# Designing a minibinder against ribosomal protein bL25

The target was large ribosomal subunit protein bL25 from aphid secondary symbionts.

Target sequence: MITINATVRDVKDQVKGASRRLRAKNKFPAVVYGGTEQAISIVLEQDVITNLESKPGFYGEPLTLMIDDKANNVKVQAVQRHPFKPKFTHIDFMRVYTQ

Starting binder sequence: ERLARELAPYLDDEDARALRVVYNRLRRGEPYDDDGAEQVLFAVAGLRRRFVVLGESEKARAARALWDEIAEMMRAMQ

Modelled complex:
């Protein structure tokens, strides 16, 4: 089971320049939604996800997403990539409530 | 075109300017600033995410459509 460590993006991250600051730090935004729980905005590191993406099961299988030391079972729901550079602009995760 | 104009007000001034400049260059098939285009992709993706979190489904779909349009134009010019 692949485990991703993520940090919650503060509600105040709607301030001007947030996207530019993430890009400058080689990070990108993501969101977790699904089920009855509120959507969670998180931040991921480009290099970490690029390395995990190469592992079998990153796509199509449930992952463990650690947000503030809380485990969330999710799957990759959608990916937005730079059209010709190897970097992500955004990832959507959907909560999985199986077994 | 239309989506770019409609969504620009939801971006800060710097990102909105970058969107207008980059979009017009892409539409014309003209050389564009590579870092500026990357800035626009991140900004529009971030806008889409914000609309998703706020439950603004229609705006989220519009932001995704704009993102797709920009990315496709960038890809086509490679």
């Amino acid at each position: 089971m692949i485990t991703i460590n993520a940090t919650v993006r503060d509600v105040k991250d709607q301030v001007k320049g947030a996207s530019r600051r993430l890009r400058a730090k080689n990070k990108f935004p993501a969101v977790v939604y699904g089920g009855t729980e509120q959507a969670i905005s998180i931040v991921l590191e480009q290099d970490v996800i690029t390395n995990l993406e190469s592992k079998p099961g990153f796509y199509g299988e449930p992952l463990t997403l650690m947000i503030d030391d809380k485990a969330n079972n999710v799957k990759v729901q959608a990916v937005q990539r730079h059209p010709f550079k190897p970097k992500f602009t955004h990832i959507d995760f959907m909560r999985v409530y199986t077994q | 075109e239309r989506l770019a104009r409609e969504l620009a007000p939801y971006l800060d001034d710097e990102d909105a300017r970058a969107l207008r400049v980059v979009y017009n260059r892409l539409r014309r098939g003209e050389p564009y600033d590579d870092d500026g285009a990357e800035q626009v992709l991140f900004a529009v993706a971030g806008l889409r995410r914000r609309f998703v979190v706020l439950g603004e489904s229609e705006k989220a779909r519009a932001a995704r459509a704009l993102w797709d349009e920009i990315a496709e134009m960038m890809r086509a010019m490679q």

Every structure and every effect on binding described here was a computational prediction, and none was measured.

## The binder's C-terminus and third helix

The first candidate carried phenylalanine in place of Gln78, the binder's last residue, which rested against target Phe84. Introducing it lowered the predicted affinity, so the starting design remained the incumbent, the best design so far. The new ring met the same Phe84 and found no other partner. Pairing aromatic rings can be useful, but a chain end may be too mobile to profit from it.

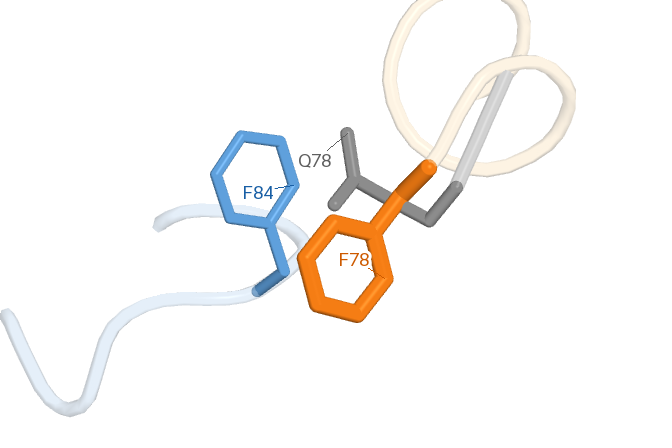
Phenylalanine in place of binder Gln78 beside target Phe84, with the old side chain gray, the new one orange and the target blue. These views use one predicted model apiece and draw its polar contacts as dashes; the text follows the consensus of the predictions, so the two can differ.

The next candidate had lysine in place of both Gln39 and Arg49 on the binder's third helix. Gln39 had touched target Arg20, while Arg49 had lain against target Val31 and His90, hydrogen-bonded to Ser41 and sat near the like charge of Arg9. The pair was predicted to be unfavorable. Lys39 touched target Arg23 instead, and Lys49 kept much the same neighbors as the arginine. Adding positive charge to an arginine-rich surface may have hurt, though neither substitution could be blamed alone.

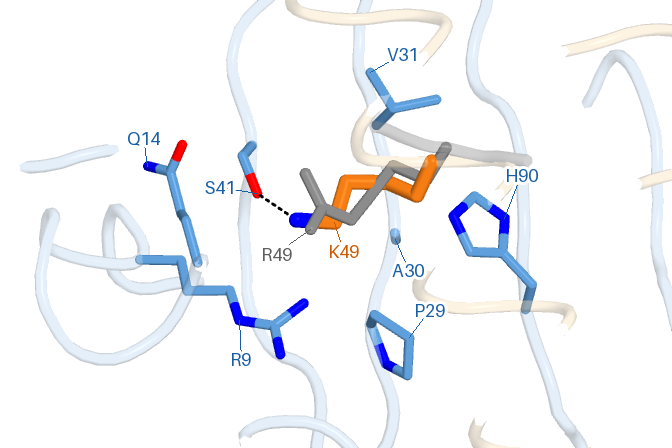
Lysine in place of binder Arg49, among target residues including Arg9, Val31, Ser41 and His90.

Another candidate combined lysine in place of Arg48, which formed a salt bridge with target Asp92, and arginine in place of Met74, a fourth-helix residue lying against target Pro83 and Phe84. Scoring suggested poorer binding. Lys48 kept the bridge and reached target Gln80 and His90, and Arg74 kept the methionine's partners. Elsewhere, binder Asp34 and Asp35 lost their salt bridges to target Lys85 and Arg23. Those losses, or a charge placed on a nonpolar patch, could have outweighed the gains.

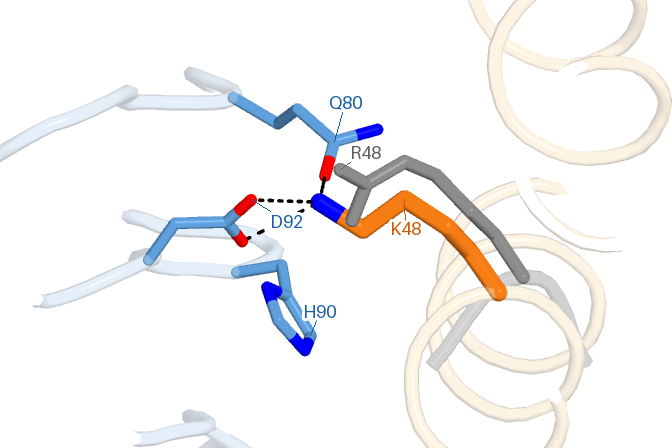
Lysine in place of binder Arg48, with target Gln80, His90 and Asp92.

## The target's strands around Thr89 and His90

Tyrosine in place of Ala45 changed a third-helix residue that sat against target Thr89. Judged against the incumbent, the computed effect on binding was a large reduction. The candidate could not be placed on the target with confidence, so there were no reliable new contacts to read. Most likely the helix lay too close to the target here to admit a large ring.

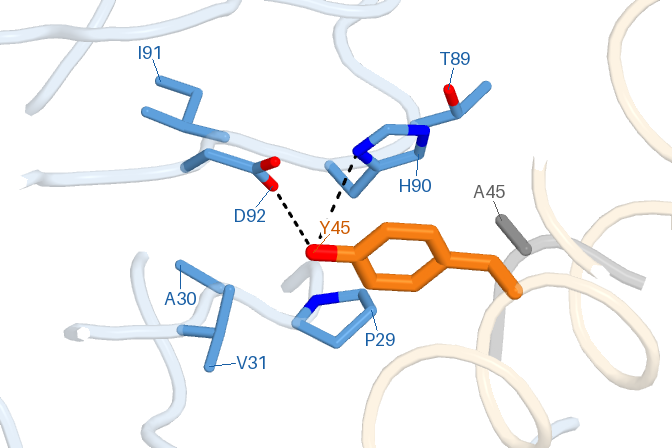
Tyrosine in place of binder Ala45, with target residues including Pro29, Val31, Thr89 and His90.

One helical turn away, tyrosine was tried in place of Phe42, whose ring lay among target Arg23, Phe28 and Thr89. This candidate was predicted to bind better and became the incumbent. Tyr42 kept those contacts, added target Pro29, and hydrogen-bonded to target Gln46 and the backbone of Phe88. Tyrosine differs from phenylalanine only by a hydroxyl, which probably paid off because polar partners were within reach, even though some binder contacts with target Lys16 and Arg20 fell away.

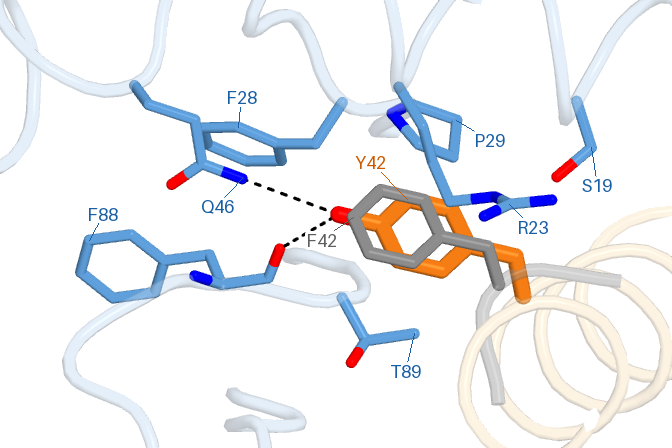
Tyrosine in place of binder Phe42, with target residues including Arg23, Phe28, Gln46, Phe88 and Thr89.

With Tyr42 carried forward, the next substitution was valine in place of Arg49. In the incumbent, this arginine touched target Pro29, Val31 and His90 and hydrogen-bonded to His90, still close to target Arg9. Introducing valine lowered the expected affinity. It rested on target Val31, Ser41 and His90 without a hydrogen bond, and binder Val52 lost contact with target Tyr33. Relief from charge repulsion apparently did not make up for losing a polar side chain.

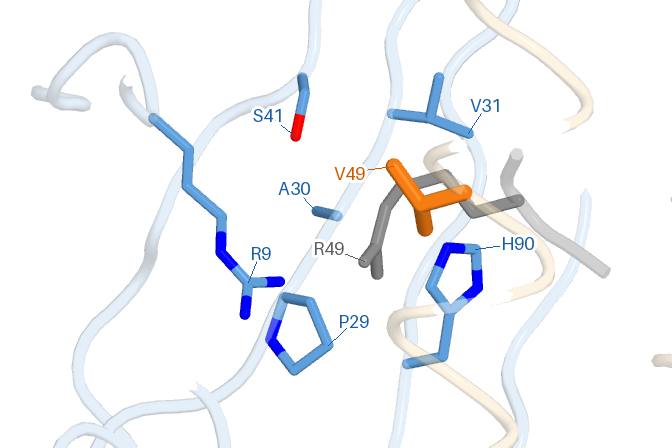
Valine in place of binder Arg49, with target residues including Arg9, Val31, Ser41 and His90.

On the binder's fourth helix, lysine in place of Arg64 altered a residue that leaned on target Gln80. The exchange was computed to be unfavorable. Lysine kept both the positive charge and the contact with Gln80, so the contacts did not explain the result.

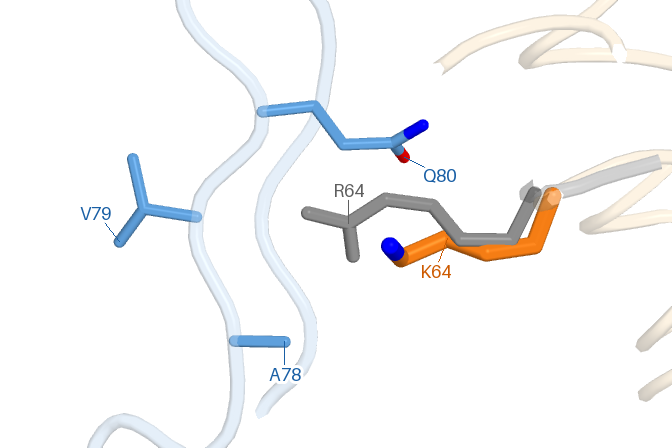
Lysine in place of binder Arg64, with target Ala78, Val79 and Gln80.

Asparagine was then tried in place of Arg49, the binder residue hydrogen-bonded to target His90 and close to target Arg9. Scoring suggested better binding, and Asn49 joined Tyr42 in the incumbent. The asparagine hydrogen-bonded to target Ser41, His90 and the backbone of Ala30. Binder Asp12 and Glu14 also regained contacts with target Arg20, but they had done so with valine too. The likelier explanation was the short, neutral amide, which removed the repulsion while both donating and accepting hydrogen bonds.

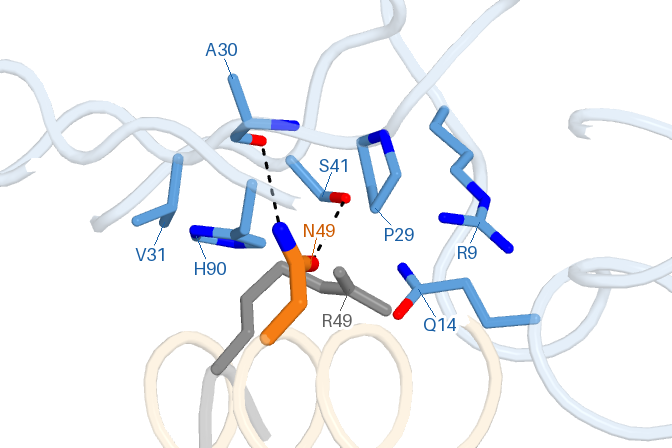
Asparagine in place of binder Arg49, with target residues including Arg9, Ala30, Ser41 and His90.

## The target's Pro83 loop and Arg20 helix

Serine in place of Leu41 changed a third-helix side chain that nestled against target His82 and Pro83. Relative to the incumbent, the modelled effect was a large reduction in binding. Serine only grazed target Gln80, Pro83 and Thr89. Binder Glu38 also lost its salt bridge to target Arg23, and binder Arg50 and Val53 came away from target Val11. The leucine's nonpolar bulk probably helped seat the whole helix.

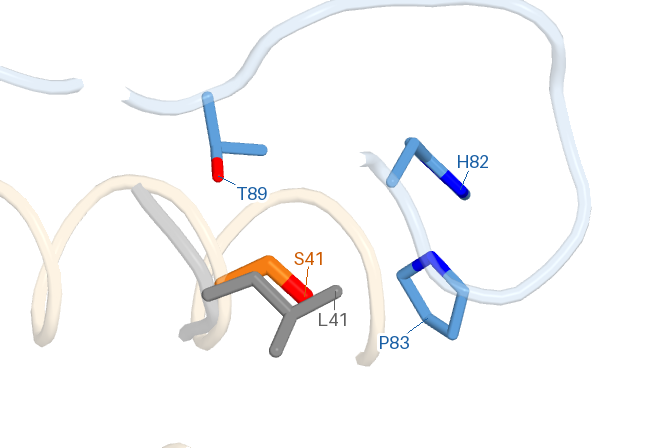
Serine in place of binder Leu41, with target His82, Pro83 and Thr89.

The next candidate had tyrosine in place of Asp15, on the second helix, and glutamate in place of Gln39. Both old residues met target Arg20, the aspartate through a salt bridge. Predicted binding was far worse than the incumbent's. Glu39 formed its own bridge to Arg20, but Tyr15 scarcely reached the target, and binder Asp12 and Glu14 lost their hold on that arginine. Disruption of this acidic cluster was a plausible cause, although the substitutions were not tested separately.

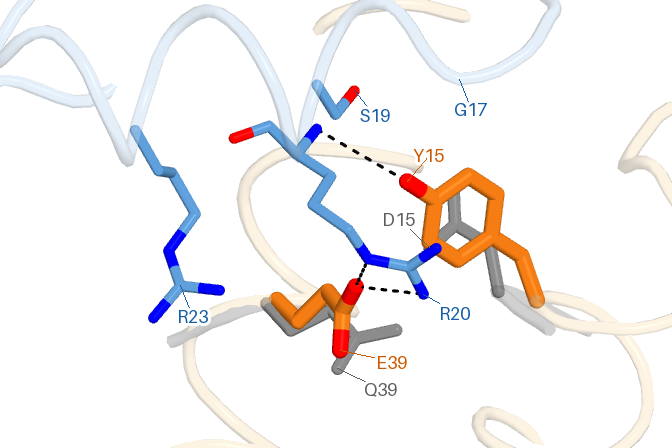
Tyrosine in place of binder Asp15 and glutamate in place of binder Gln39, with target Gly17, Ser19, Arg20 and Arg23.

Lysine was next tried in place of Glu38, a third-helix residue that touched target His82 and formed salt bridges with target Arg23, Lys85 and Lys87. Introducing it sharply lowered the predicted affinity. Lys38 still touched Arg23 and Lys85, but the bridges were gone, and binder Leu41 slipped off target Pro83. Reversing the charge had most likely turned attraction to this basic patch into repulsion.

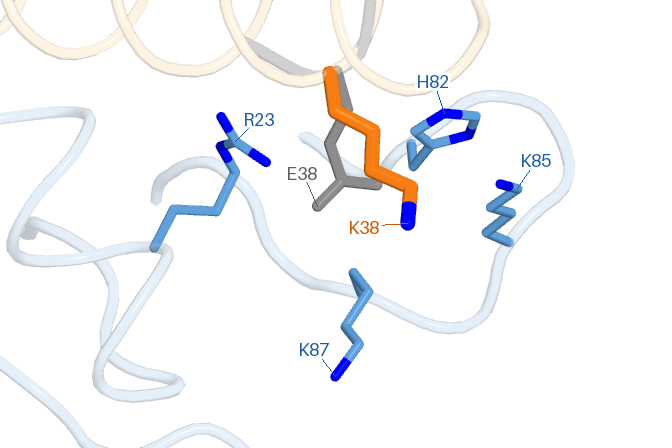
Lysine in place of binder Glu38, with target Arg23, His82, Lys85 and Lys87.

## The target surface from Arg9 to Asp92

Another candidate paired aspartate in place of Gly46 with tyrosine in place of Arg48, both on the third helix. The glycine had only brushed target Ser19, while the arginine had hydrogen-bonded to target Gln80 and bridged to Asp92. The combination was predicted to be favorable, and both substitutions entered the incumbent. Asp46 formed a salt bridge with target Arg9, hydrogen-bonded to Gln14 and touched Ser19. Tyr48 lay against target His90 and Asp92, hydrogen-bonding to the latter. The gain could have come from the new charge pair, the ring's packing or both.

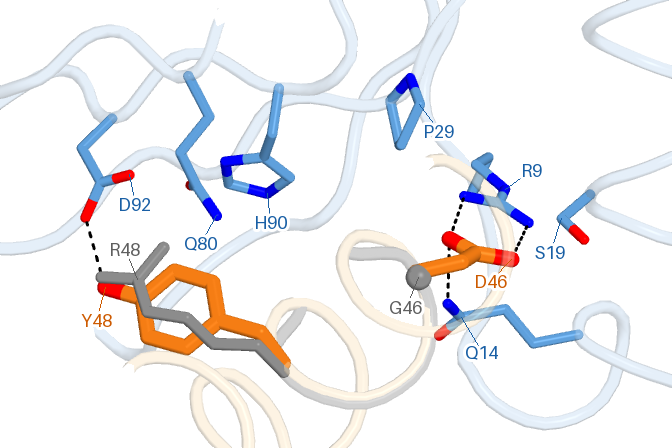
Aspartate in place of binder Gly46 and tyrosine in place of binder Arg48, with target residues including Arg9, Gln14, His90 and Asp92.

In this background, valine was tried in place of Asn49, which now hydrogen-bonded to target Gln14 as well as Ser41, His90 and the Ala30 backbone. Scoring pointed to poorer binding. Valine touched target Ala30, Val31 and Ser41, and some packing appeared elsewhere, but the asparagine's hydrogen bonds were lost. As with the earlier valine, the site seemed to need polar bonding more than nonpolar contact.

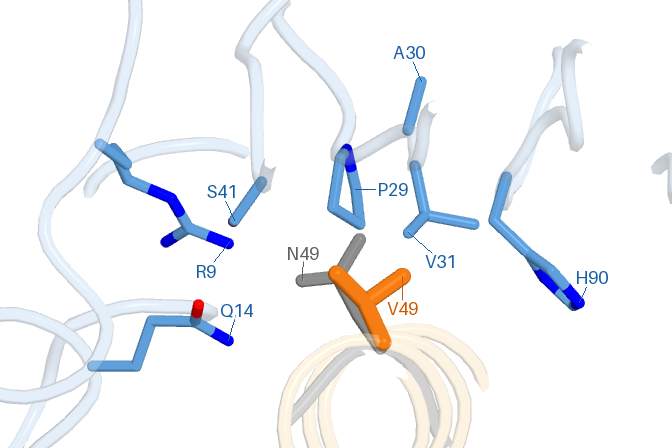
Valine in place of binder Asn49, with target residues including Gln14, Ala30, Val31, Ser41 and His90.

## The rim of the interface and target Lys85

Arginine in place of Asp68 reversed the charge of a fourth-helix residue that had no lasting contact with the target. The computed effect on binding was roughly neutral, and the incumbent stayed. Arginine found no steady partner either, although binder Ala71 gained contact with target Pro83. The position probably lay too far from the target for its charge to matter.

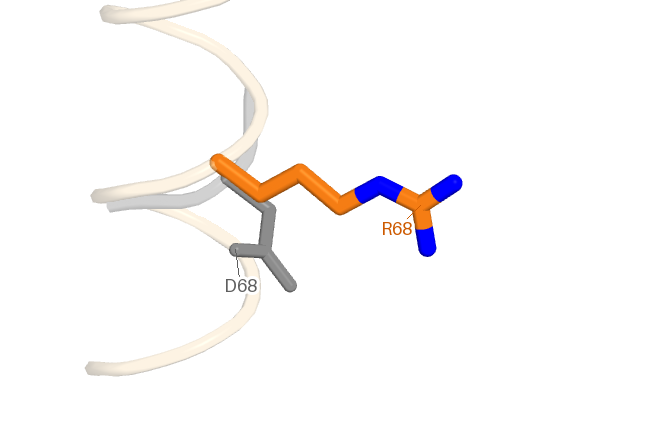
Arginine in place of binder Asp68, with no target residue near enough to be drawn.

Aspartate in place of Glu38 shortened the binder side chain that bridged to target Arg23, Lys85 and Lys87. Predicted binding was about equivalent to the incumbent's, so glutamate was retained. Asp38 kept the bridges to the lysines, touched Arg23 without bridging, and hydrogen-bonded to target His82. Together with the lysine result, this suggested that negative charge mattered more here than length.

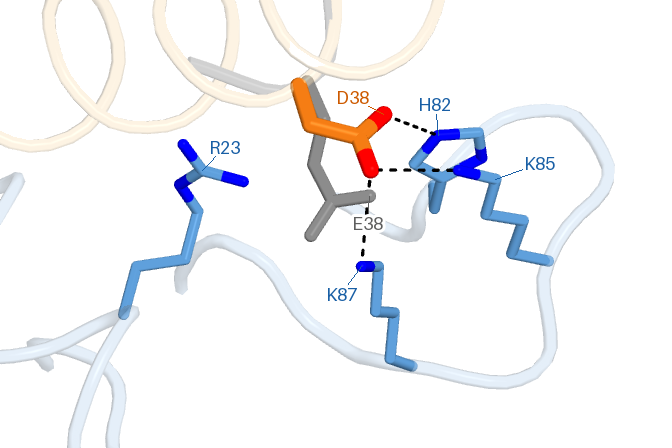
Aspartate in place of binder Glu38, with target Arg23, His82, Lys85 and Lys87.

Glutamate in place of Asp34 lengthened a third-helix side chain that formed a salt bridge with target Lys85. Introducing it left the modelled affinity about the same, and it was not carried forward. Glu34 gave up the bridge and lay against target Phe84. Binder Gln39 gained hydrogen bonds to target Ser19 and Arg23, while binder Leu41 lost contact with target His82. These gains and losses may have cancelled.

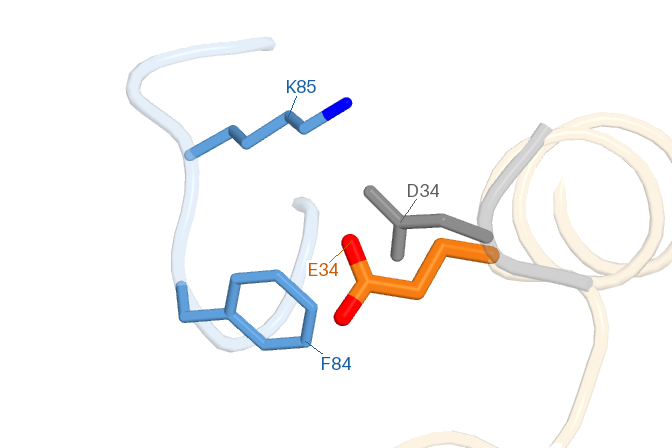
Glutamate in place of binder Asp34, with target Phe84 and Lys85.

## The interface as a whole

The best design carried tyrosine in place of Phe42, aspartate in place of Gly46, tyrosine in place of Arg48 and asparagine in place of Arg49. It was predicted to bind far better than the starting design, with a confidently modelled interface.

Final binder sequence: ERLARELAPYLDDEDARALRVVYNRLRRGEPYDDDGAEQVLYAVADLYNRFVVLGESEKARAARALWDEIAEMMRAMQ

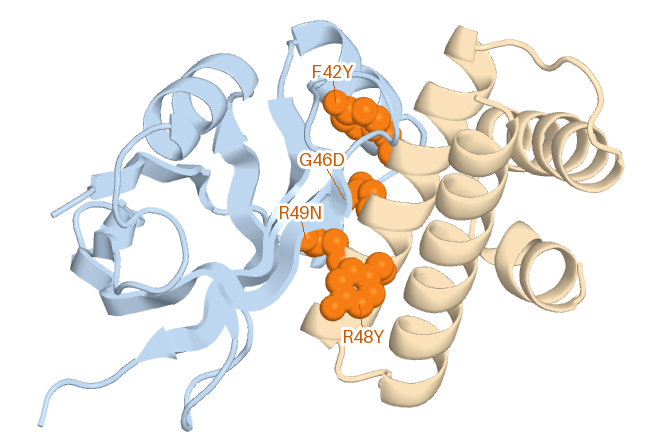
The final complex, with the target pale blue, the binder pale orange and the side chains that differ from the start shown as orange spheres.

The predictions favored a binder that met this target's basic surface with acidic side chains and made most of its contacts through the third helix. Binder position 38 needed a negative charge, from either glutamate or aspartate, facing target Lys85 and Lys87. Binder Asp12, Glu14 and Asp15 appeared worth preserving around target Arg20.

Along the third helix, the predictions favored leucine's nonpolar bulk at 41, tyrosine's ring and hydroxyl at 42, a small side chain at 45 and a neutral, hydrogen-bonding amide at 49. Aspartate at 46 and tyrosine at 48 were favored as a pair. Binder positions 34 and 68 tolerated the substitutions tried, while Arg64 and Gln78 fared better than their replacements.

The choices to avoid, by these predictions, were a positive charge at binder position 38, a small polar residue at 41, a bulky ring at 45, a nonpolar side chain at 49, and changes that pulled the acidic cluster away from target Arg20.